# Recognizing a bacterial DUF6883 domain with an antibody Fv

The surface covered by this antibody fragment belongs to a bacterial DUF6883 domain-containing protein. It is built from strands, neighbouring loops and a few helical residues, and it mixes aromatic side chains with charged ones.

Target sequence: MKLPNYEQVIVPQKKITAYLLSLTHPDGKSKAKFFLKFGFTVDNWKIMATAFINHAADHELAKIEPSPFGTRYVIEGELITPDGRNPAVRSVWFIATGDDTPRLVSAYPLE

Starting binder: VH: QITLKESGPTLVKPTQTLTLTCTFSGFSVPVSEMVVSWIRQPPGKALEWLALILKNGKIYNNPSLKSRLTVTKDTSKNQVVLTMTNMDPVDTATYYCARHAFPEGYAYWGQGTLVTVSS VL: DIQMTQSPSSLSTSVGDRVTITCRASQGISYFLAWYQQKPGKAPKLLIYEADILASGVASRFSGSGSGTDFTFTISSLQPEDVATYFCQQLKSTPLTFGQGTKLEIK

Predicted complex (target, then binder):
Amino acid sequence: MKLPNYEQVIVPQKKITAYLLSLTHPDGKSKAKFFLKFGFTVDNWKIMATAFINHAADHELAKIEPSPFGTRYVIEGELITPDGRNPAVRSVWFIATGDDTPRLVSAYPLE
Amino acid sequence: QITLKESGPTLVKPTQTLTLTCTFSGFSVPVSEMVVSWIRQPPGKALEWLALILKNGKIYNNPSLKSRLTVTKDTSKNQVVLTMTNMDPVDTATYYCARHAFPEGYAYWGQGTLVTVSS
Amino acid sequence: DIQMTQSPSSLSTSVGDRVTITCRASQGISYFLAWYQQKPGKAPKLLIYEADILASGVASRFSGSGSGTDFTFTISSLQPEDVATYFCQQLKSTPLTFGQGTKLEIK
């Protein structure tokens, strides 16, 4: 079973540049250290956005967590990285109640 | 600077209808994209969640207050409006608006407005 | 409706002490729980979300743990500025109910 509407996902630029690749974000800096060492860069944030789009398209759902605000979808599997090491990653997606467009919330390494 | 501000009457007579407005300033998204709740606190008592209006306009009301509550968005004024009918002295409380932002939740609150219901 | 039972209702302790507050849900709420600090005359301030994640700008002496029905909020070393009332809230299902609060004082 795959993320509903996985062909229509949105990966916001700010999620990448201001969070997942930001060494100054208090919650995101450890994630940034991980992703930067696999070859992602802020200047080429679209490469990372494409990697997460493919992550949602290539893998099945690991977990579904509904709430009144919407549903969180968890995907686990290899993330295609610029250096080709393709580590196992968890990506977290959210479809707000009354919306059908999944949006990337967070991502982090498995293990 | 990001702010939410509640405005409306501070004194209401029993049976009257209360209308409160929450005005949003300094946010990067318009009210049409926001998820907002109204929450109240009687003096010295616990917080009570009243209602939730979602991005698509869907509304959840506290069933203990059921048909007394209406929540609407006024996107032209960047506001969320609470209407509460048939006010009673037990409804005396500080009323807050709060914005829910996933995944953090209710990180943004207004300062609150005290509404007193008395004859 | 999911009831949130918070204990203790009040607590008086010394600066530097470890503070523990618990919250119990009447039904499973997974990790959909938040903790708030509220000072007199002020709106609540979010401290912890999703049971154990520290909100932005919140001091590291605050922490949360638990899942399901039993949740714990901890201040590792009480500071004078931590005098407040603390509330939990479940966000699993509407109505989005709060605990009744714990008033924390310094003796």

Binder residues are marked HC (heavy chain) or LC (light chain), and unmarked residues belong to the target. Numbering runs sequentially along each chain, following no antibody scheme. All structures and outcomes are computed, not measured, and express how a predictive model rates each interface.

At the start, HC Val35, Leu52, His100 and Tyr106 surround the target's Phe69, together with LC Leu91 and Leu96. Each mutant is made from, and compared with, the best design so far, called the baseline.

## HC proline 103 to glutamate, LC lysine 92 to isoleucine

HC Pro103, in CDR-H3, has no consistent target contact, while LC Lys92, in CDR-L3, grazes Pro66, Ser67 and Pro68. The mutant ranks worse and cannot be placed reliably. Both mutations make the binder more negative, but the cause remains unclear.

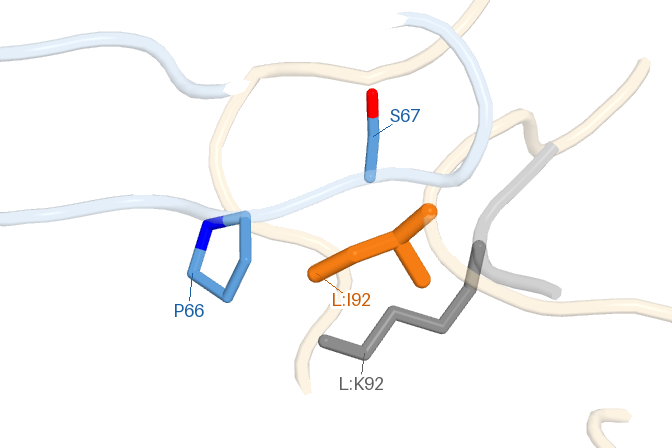
LC lysine 92 (gray) to isoleucine (orange), beside target Pro66 and Ser67 (blue). Dashes in these pictures mark polar contacts in a single prediction; some don't hold up in repeat predictions, and the text doesn't count them.

## LC phenylalanine 32 to leucine, LC glutamate 50 to tryptophan

LC Phe32 in CDR-L1 rests against Glu65, and LC Glu50 in CDR-L2 forms a salt bridge with Arg72. With both replaced, the modelled interface deteriorates. No dependable pose emerges, perhaps because tryptophan cannot balance the arginine's charge.

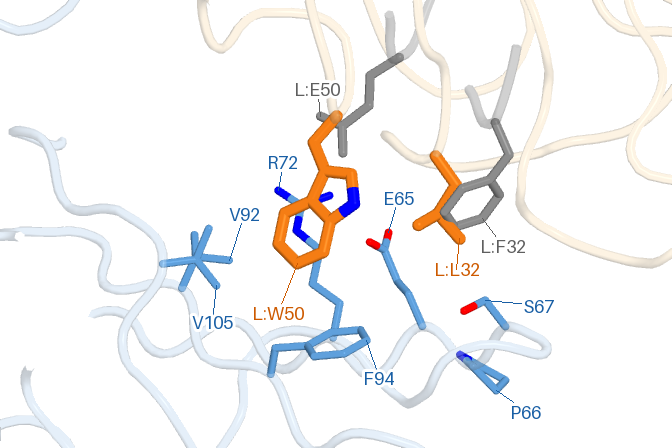
LC phenylalanine 32 to leucine and glutamate 50 to tryptophan, near Glu65 and Arg72.

## HC tyrosine 60 to glutamine, HC tyrosine 106 to valine

HC Tyr60 in CDR-H2 brushes Pro68, and HC Tyr106 in CDR-H3 lies against Phe69. The modelled interaction gets weaker, and its geometry is uncertain. Removing two aromatic rings may leave this target loop less enclosed.

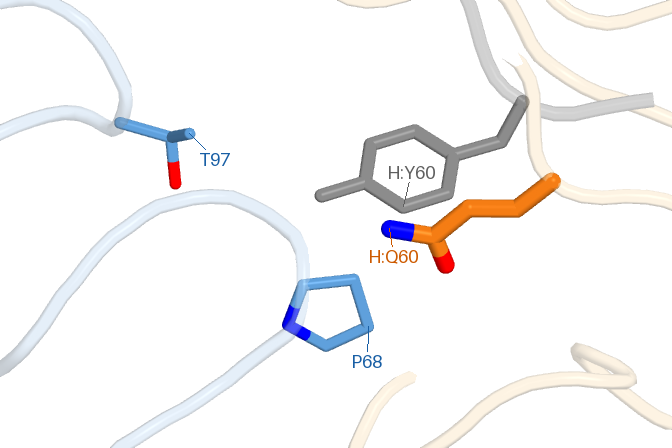
HC tyrosine 60 to glutamine, with Pro68 and Thr97.

## HC lysine 55 to arginine, HC histidine 100 to isoleucine

HC Lys55 in CDR-H2 has no steady partner, whereas HC His100 in CDR-H3 meets Phe69. This pair ranks worse, with no trustworthy placement. Arginine preserves the charge, so exchanging a flat ring for a branched side chain seems the likelier cause, although neither is tested alone.

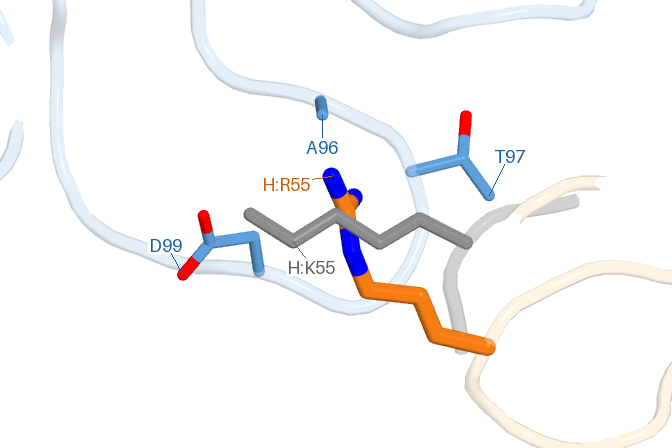
HC lysine 55 to arginine, with Ala96, Thr97 and Asp99.

## LC phenylalanine 32 to histidine, LC glutamate 50 to tyrosine

The residues contacting Glu65 and Arg72 both become polar aromatics. The modelled interface deteriorates, leaving the new contacts unresolved. As with tryptophan, the acid facing Arg72 is gone, but so is the ring of LC Phe32, and either loss could matter.

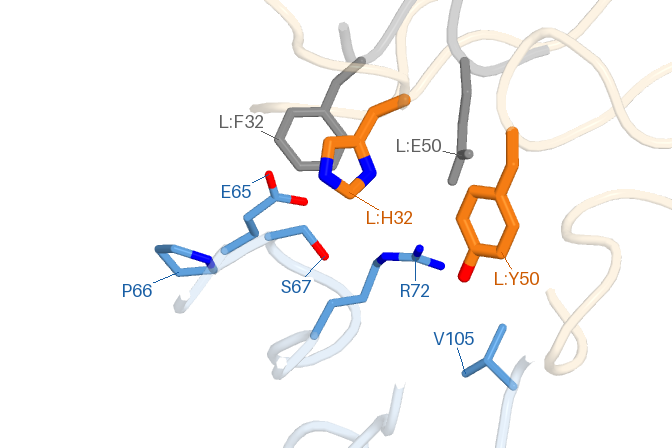
LC phenylalanine 32 to histidine and glutamate 50 to tyrosine, near Glu65 and Arg72.

## HC phenylalanine 102 to proline

HC Phe102 extends from CDR-H3 onto the strand residues Arg72, Phe94 and Val105. The proline mutant ranks far better and becomes the baseline.

HC Pro102 sits against Phe69 and Phe94, and HC Pro103 now reaches Phe94. LC Asp52 gains a hydrogen bond to Tyr108, and LC Ile53 meets Val105. In exchange, LC Tyr31 loses its hydrogen bond to Glu65, and LC Thr94 leaves Pro68. A compact residue that restricts the backbone probably lets the binder settle differently, bringing CDR-L2 further onto the target.

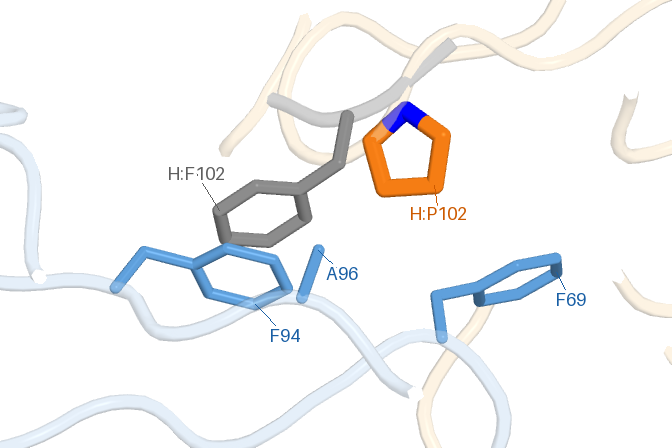
HC phenylalanine 102 to proline, near Phe69 and Phe94, with the old binder superposed on the new pose.

## HC lysine 55 to leucine, HC histidine 100 to leucine

HC Lys55 now skims Thr97 and Gly98, and HC His100 still contacts Phe69. With two leucines, the modelled interaction gets much weaker and no reliable pose remains. Both mutants lacking the histidine have fared poorly, suggesting that Phe69 prefers its ring, though both also alter HC Lys55.

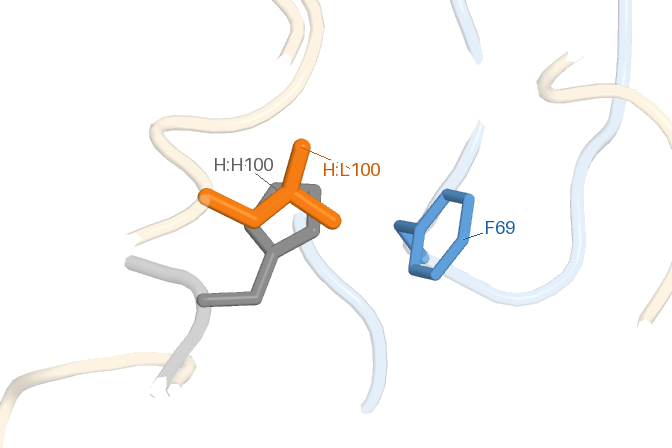
HC histidine 100 to leucine, beside Phe69.

## HC isoleucine 59 to lysine, HC alanine 101 to valine

Neither HC Ile59 in CDR-H2 nor HC Ala101 in CDR-H3 touches the target consistently. The modelled interface improves, and both mutations are carried forward. The new residues also lack steady partners, so direct contacts do not explain the gain.

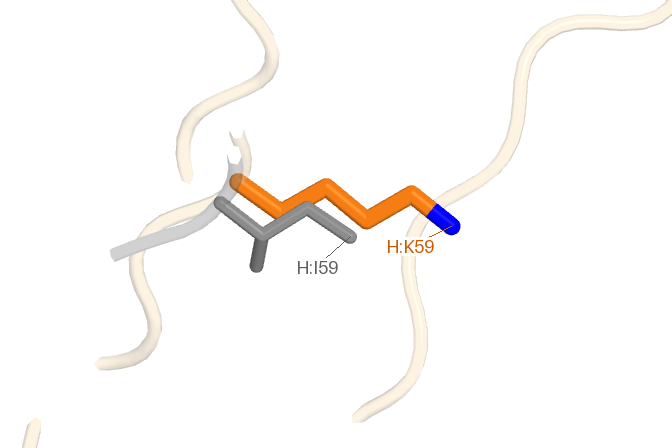
HC isoleucine 59 to lysine, with no target residue near enough to draw.

## HC proline 103 to leucine

In the current baseline, HC Pro103 lies on Phe94 and Val105. Leucine ranks far worse. It keeps both partners and adds Arg103, while HC Tyr106 picks up Phe69. However, HC Pro102 loses Phe69 and Phe94, and HC Leu54 also loses Phe69. The proline probably holds the loop in a shape that seats its neighbour.

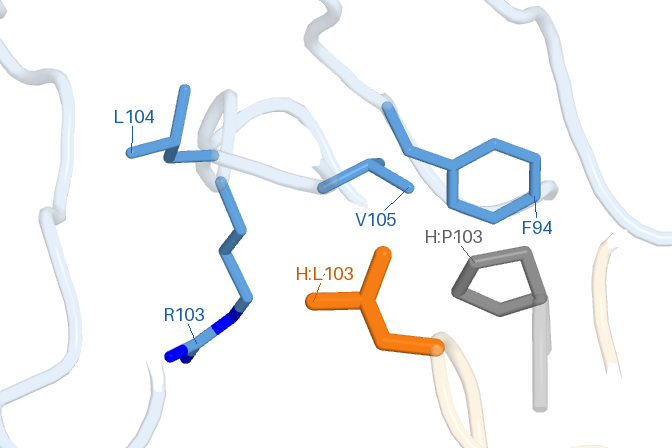
HC proline 103 to leucine, with Phe94, Arg103 and Val105.

## LC aspartate 52 to glutamine, LC serine 93 to tyrosine

LC Asp52 hydrogen-bonds to Tyr108 but lies close to Asp27, another negative charge. LC Ser93 in CDR-L3 only grazes Pro68. The modelled interaction gets stronger, and both mutations join the baseline.

LC Gln52 keeps the hydrogen bond and nestles against Asp27 and Tyr108, while LC Tyr93 remains marginal. The LC Leu54 backbone gains a hydrogen bond to His25, and LC Thr94 returns to Pro68. Relief of charge repulsion is plausible, although the two mutations cannot be separated.

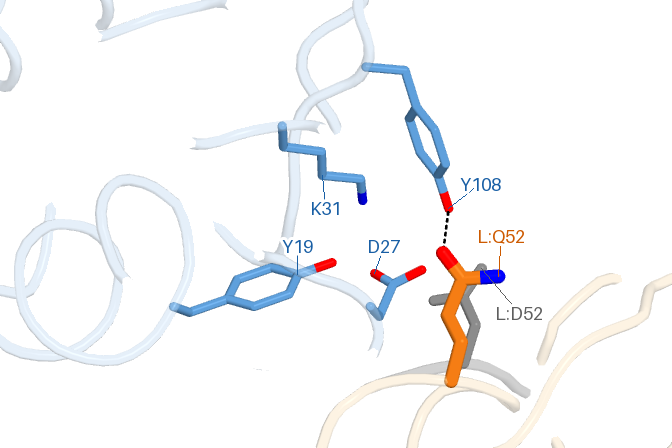
LC aspartate 52 to glutamine, with Asp27 and Tyr108.

## LC isoleucine 53 to lysine

LC Ile53 in CDR-L2 fits against Tyr19 and Val105. With lysine, the modelled interface deteriorates. The new side chain merely skirts Asp27, Val105 and Ser106. Although some contacts form elsewhere, the LC Glu50 salt bridge disappears, as does a hydrogen bond from LC Tyr49 to Lys15. This patch appears to prefer a nonpolar partner.

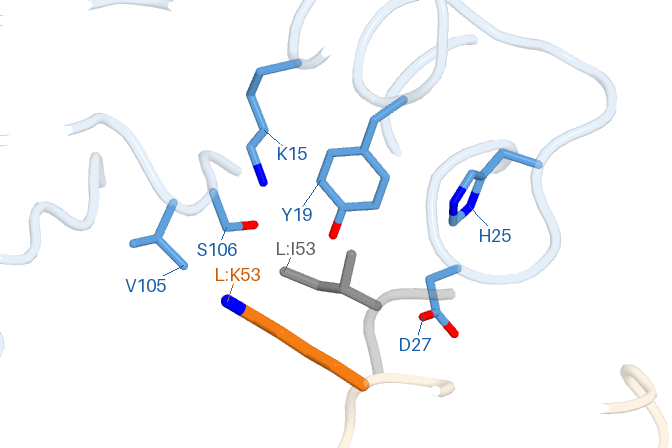
LC isoleucine 53 to lysine, with Tyr19, Asp27 and Val105.

## LC leucine 96 to serine

LC Leu96 in CDR-L3 helps surround Phe69. Serine ranks about the same, so the baseline stands. Both this position and HC Leu54 lose contact with Phe69, while HC Asn56 meets Gly98. The remaining neighbours of Phe69 may be enough to hold it.

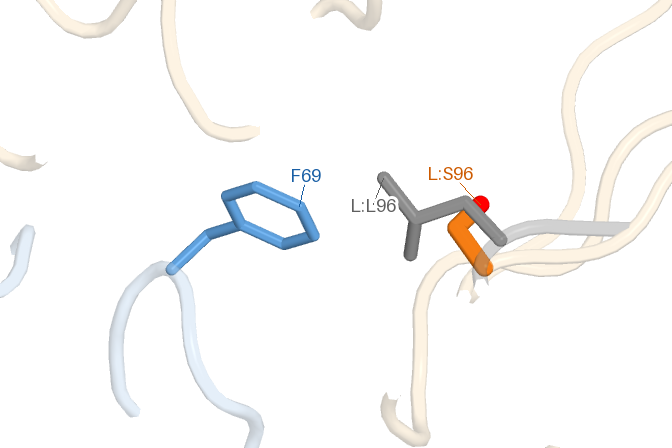
LC leucine 96 to serine, beside Phe69.

## HC asparagine 56 to tyrosine

HC Asn56 in CDR-H2 lightly touches Thr97 and Gly98. The modelled interaction is essentially unchanged, and the mutation is not kept. Tyrosine leans on Gly98 and hydrogen-bonds to its backbone, but these extra contacts bring no evident benefit.

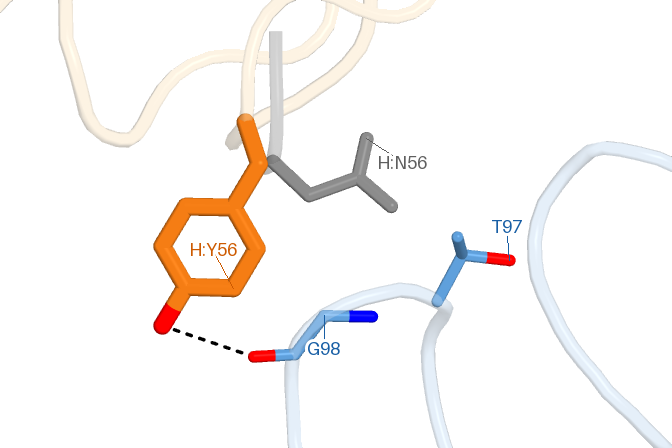
HC asparagine 56 to tyrosine, with Thr97 and Gly98.

## HC proline 102 to leucine, LC leucine 96 to tyrosine

Both original residues contact Phe69, and HC Pro102 also touches Phe94. The modelled interface deteriorates sharply, with no credible placement. Larger side chains may crowd Phe69, or the loop may need proline's constraint, consistent with its earlier advantage over phenylalanine.

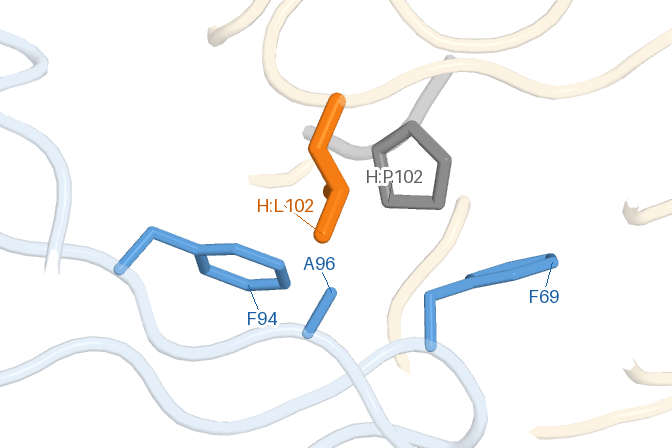
HC proline 102 to leucine, superposed on the baseline pose near Phe69 and Phe94.

## HC asparagine 56 to aspartate

This mutation adds a negative charge where HC Asn56 brushes Thr97 and Gly98. The ranking hardly moves, and asparagine stays. Aspartate only grazes Thr97, so, as with tyrosine, the position seems peripheral and tolerant.

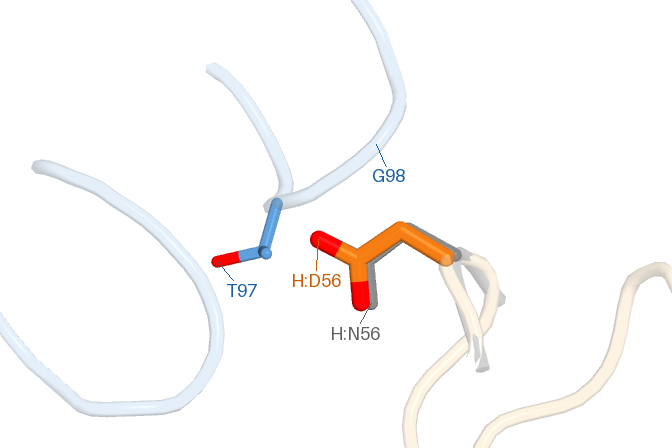
HC asparagine 56 to aspartate, with Thr97 and Gly98.

## HC lysine 55 to glutamine, LC threonine 94 to methionine

HC Lys55 skims Thr97, Gly98 and Asp99, while LC Thr94 in CDR-L3 rests on Pro68. The mutant ranks worse. Glutamine hydrogen-bonds to the Thr97 backbone and methionine covers Pro68 and Phe69, but HC Tyr60 loses Pro68. Methionine may displace that tyrosine, or the positive charge near Asp99 may be missed.

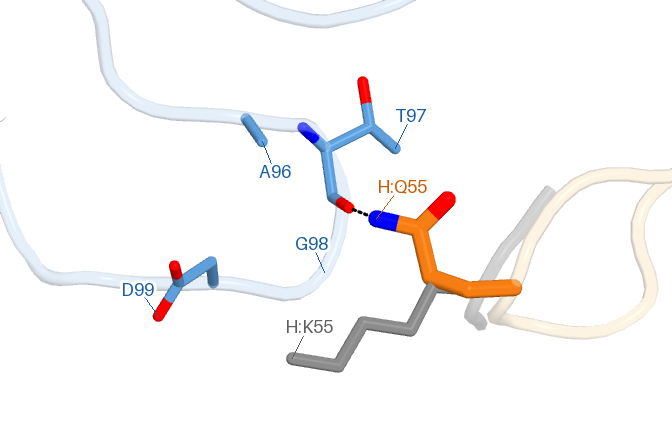
HC lysine 55 to glutamine, with Thr97 and Asp99.

## The final design and the target's preferences

The best design ranks far better than the start. It carries HC isoleucine 59 to lysine, alanine 101 to valine and phenylalanine 102 to proline, with LC aspartate 52 to glutamine and serine 93 to tyrosine.

Final binder: VH: QITLKESGPTLVKPTQTLTLTCTFSGFSVPVSEMVVSWIRQPPGKALEWLALILKNGKKYNNPSLKSRLTVTKDTSKNQVVLTMTNMDPVDTATYYCARHVPPEGYAYWGQGTLVTVSS VL: DIQMTQSPSSLSTSVGDRVTITCRASQGISYFLAWYQQKPGKAPKLLIYEAQILASGVASRFSGSGSGTDFTFTISSLQPEDVATYFCQQLKYTPLTFGQGTKLEIK

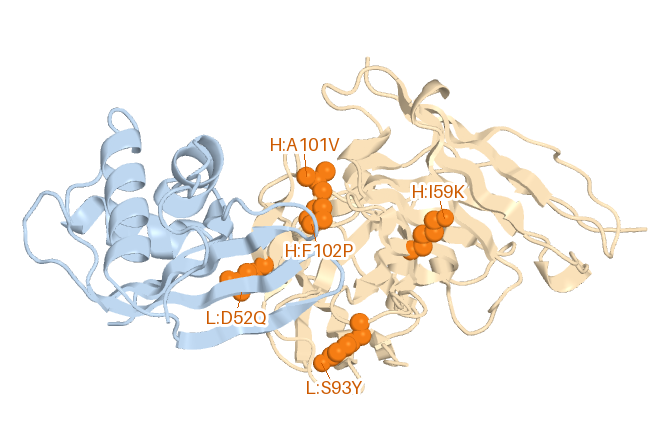
The final complex, with the target pale blue, the binder pale orange and the mutated side chains as orange spheres.

The predictions favor a largely nonpolar enclosure for Phe69, supplied by HC Val35, Leu52, Leu54 and His100, with LC Leu91. Their clearest preference is for compact, rigid prolines at HC 102 and 103, against Phe94. In CDR-L2, they favor nonpolar LC Ile53 against Tyr19 and Val105. Paired mutations also suggest keeping an acid at LC 50 and an aromatic ring at LC 32 beside Arg72, and a neutral hydrogen-bonding residue at LC 52 between Asp27 and Tyr108.

HC 56 tolerates both substitutions tried, and LC 96 tolerates serine. The predictions discourage bulky replacements for the two prolines, lysine at LC 53 and, less certainly, aliphatic replacements for HC His100. An added contact is no assurance of stronger predicted binding, especially when it disturbs those already in place.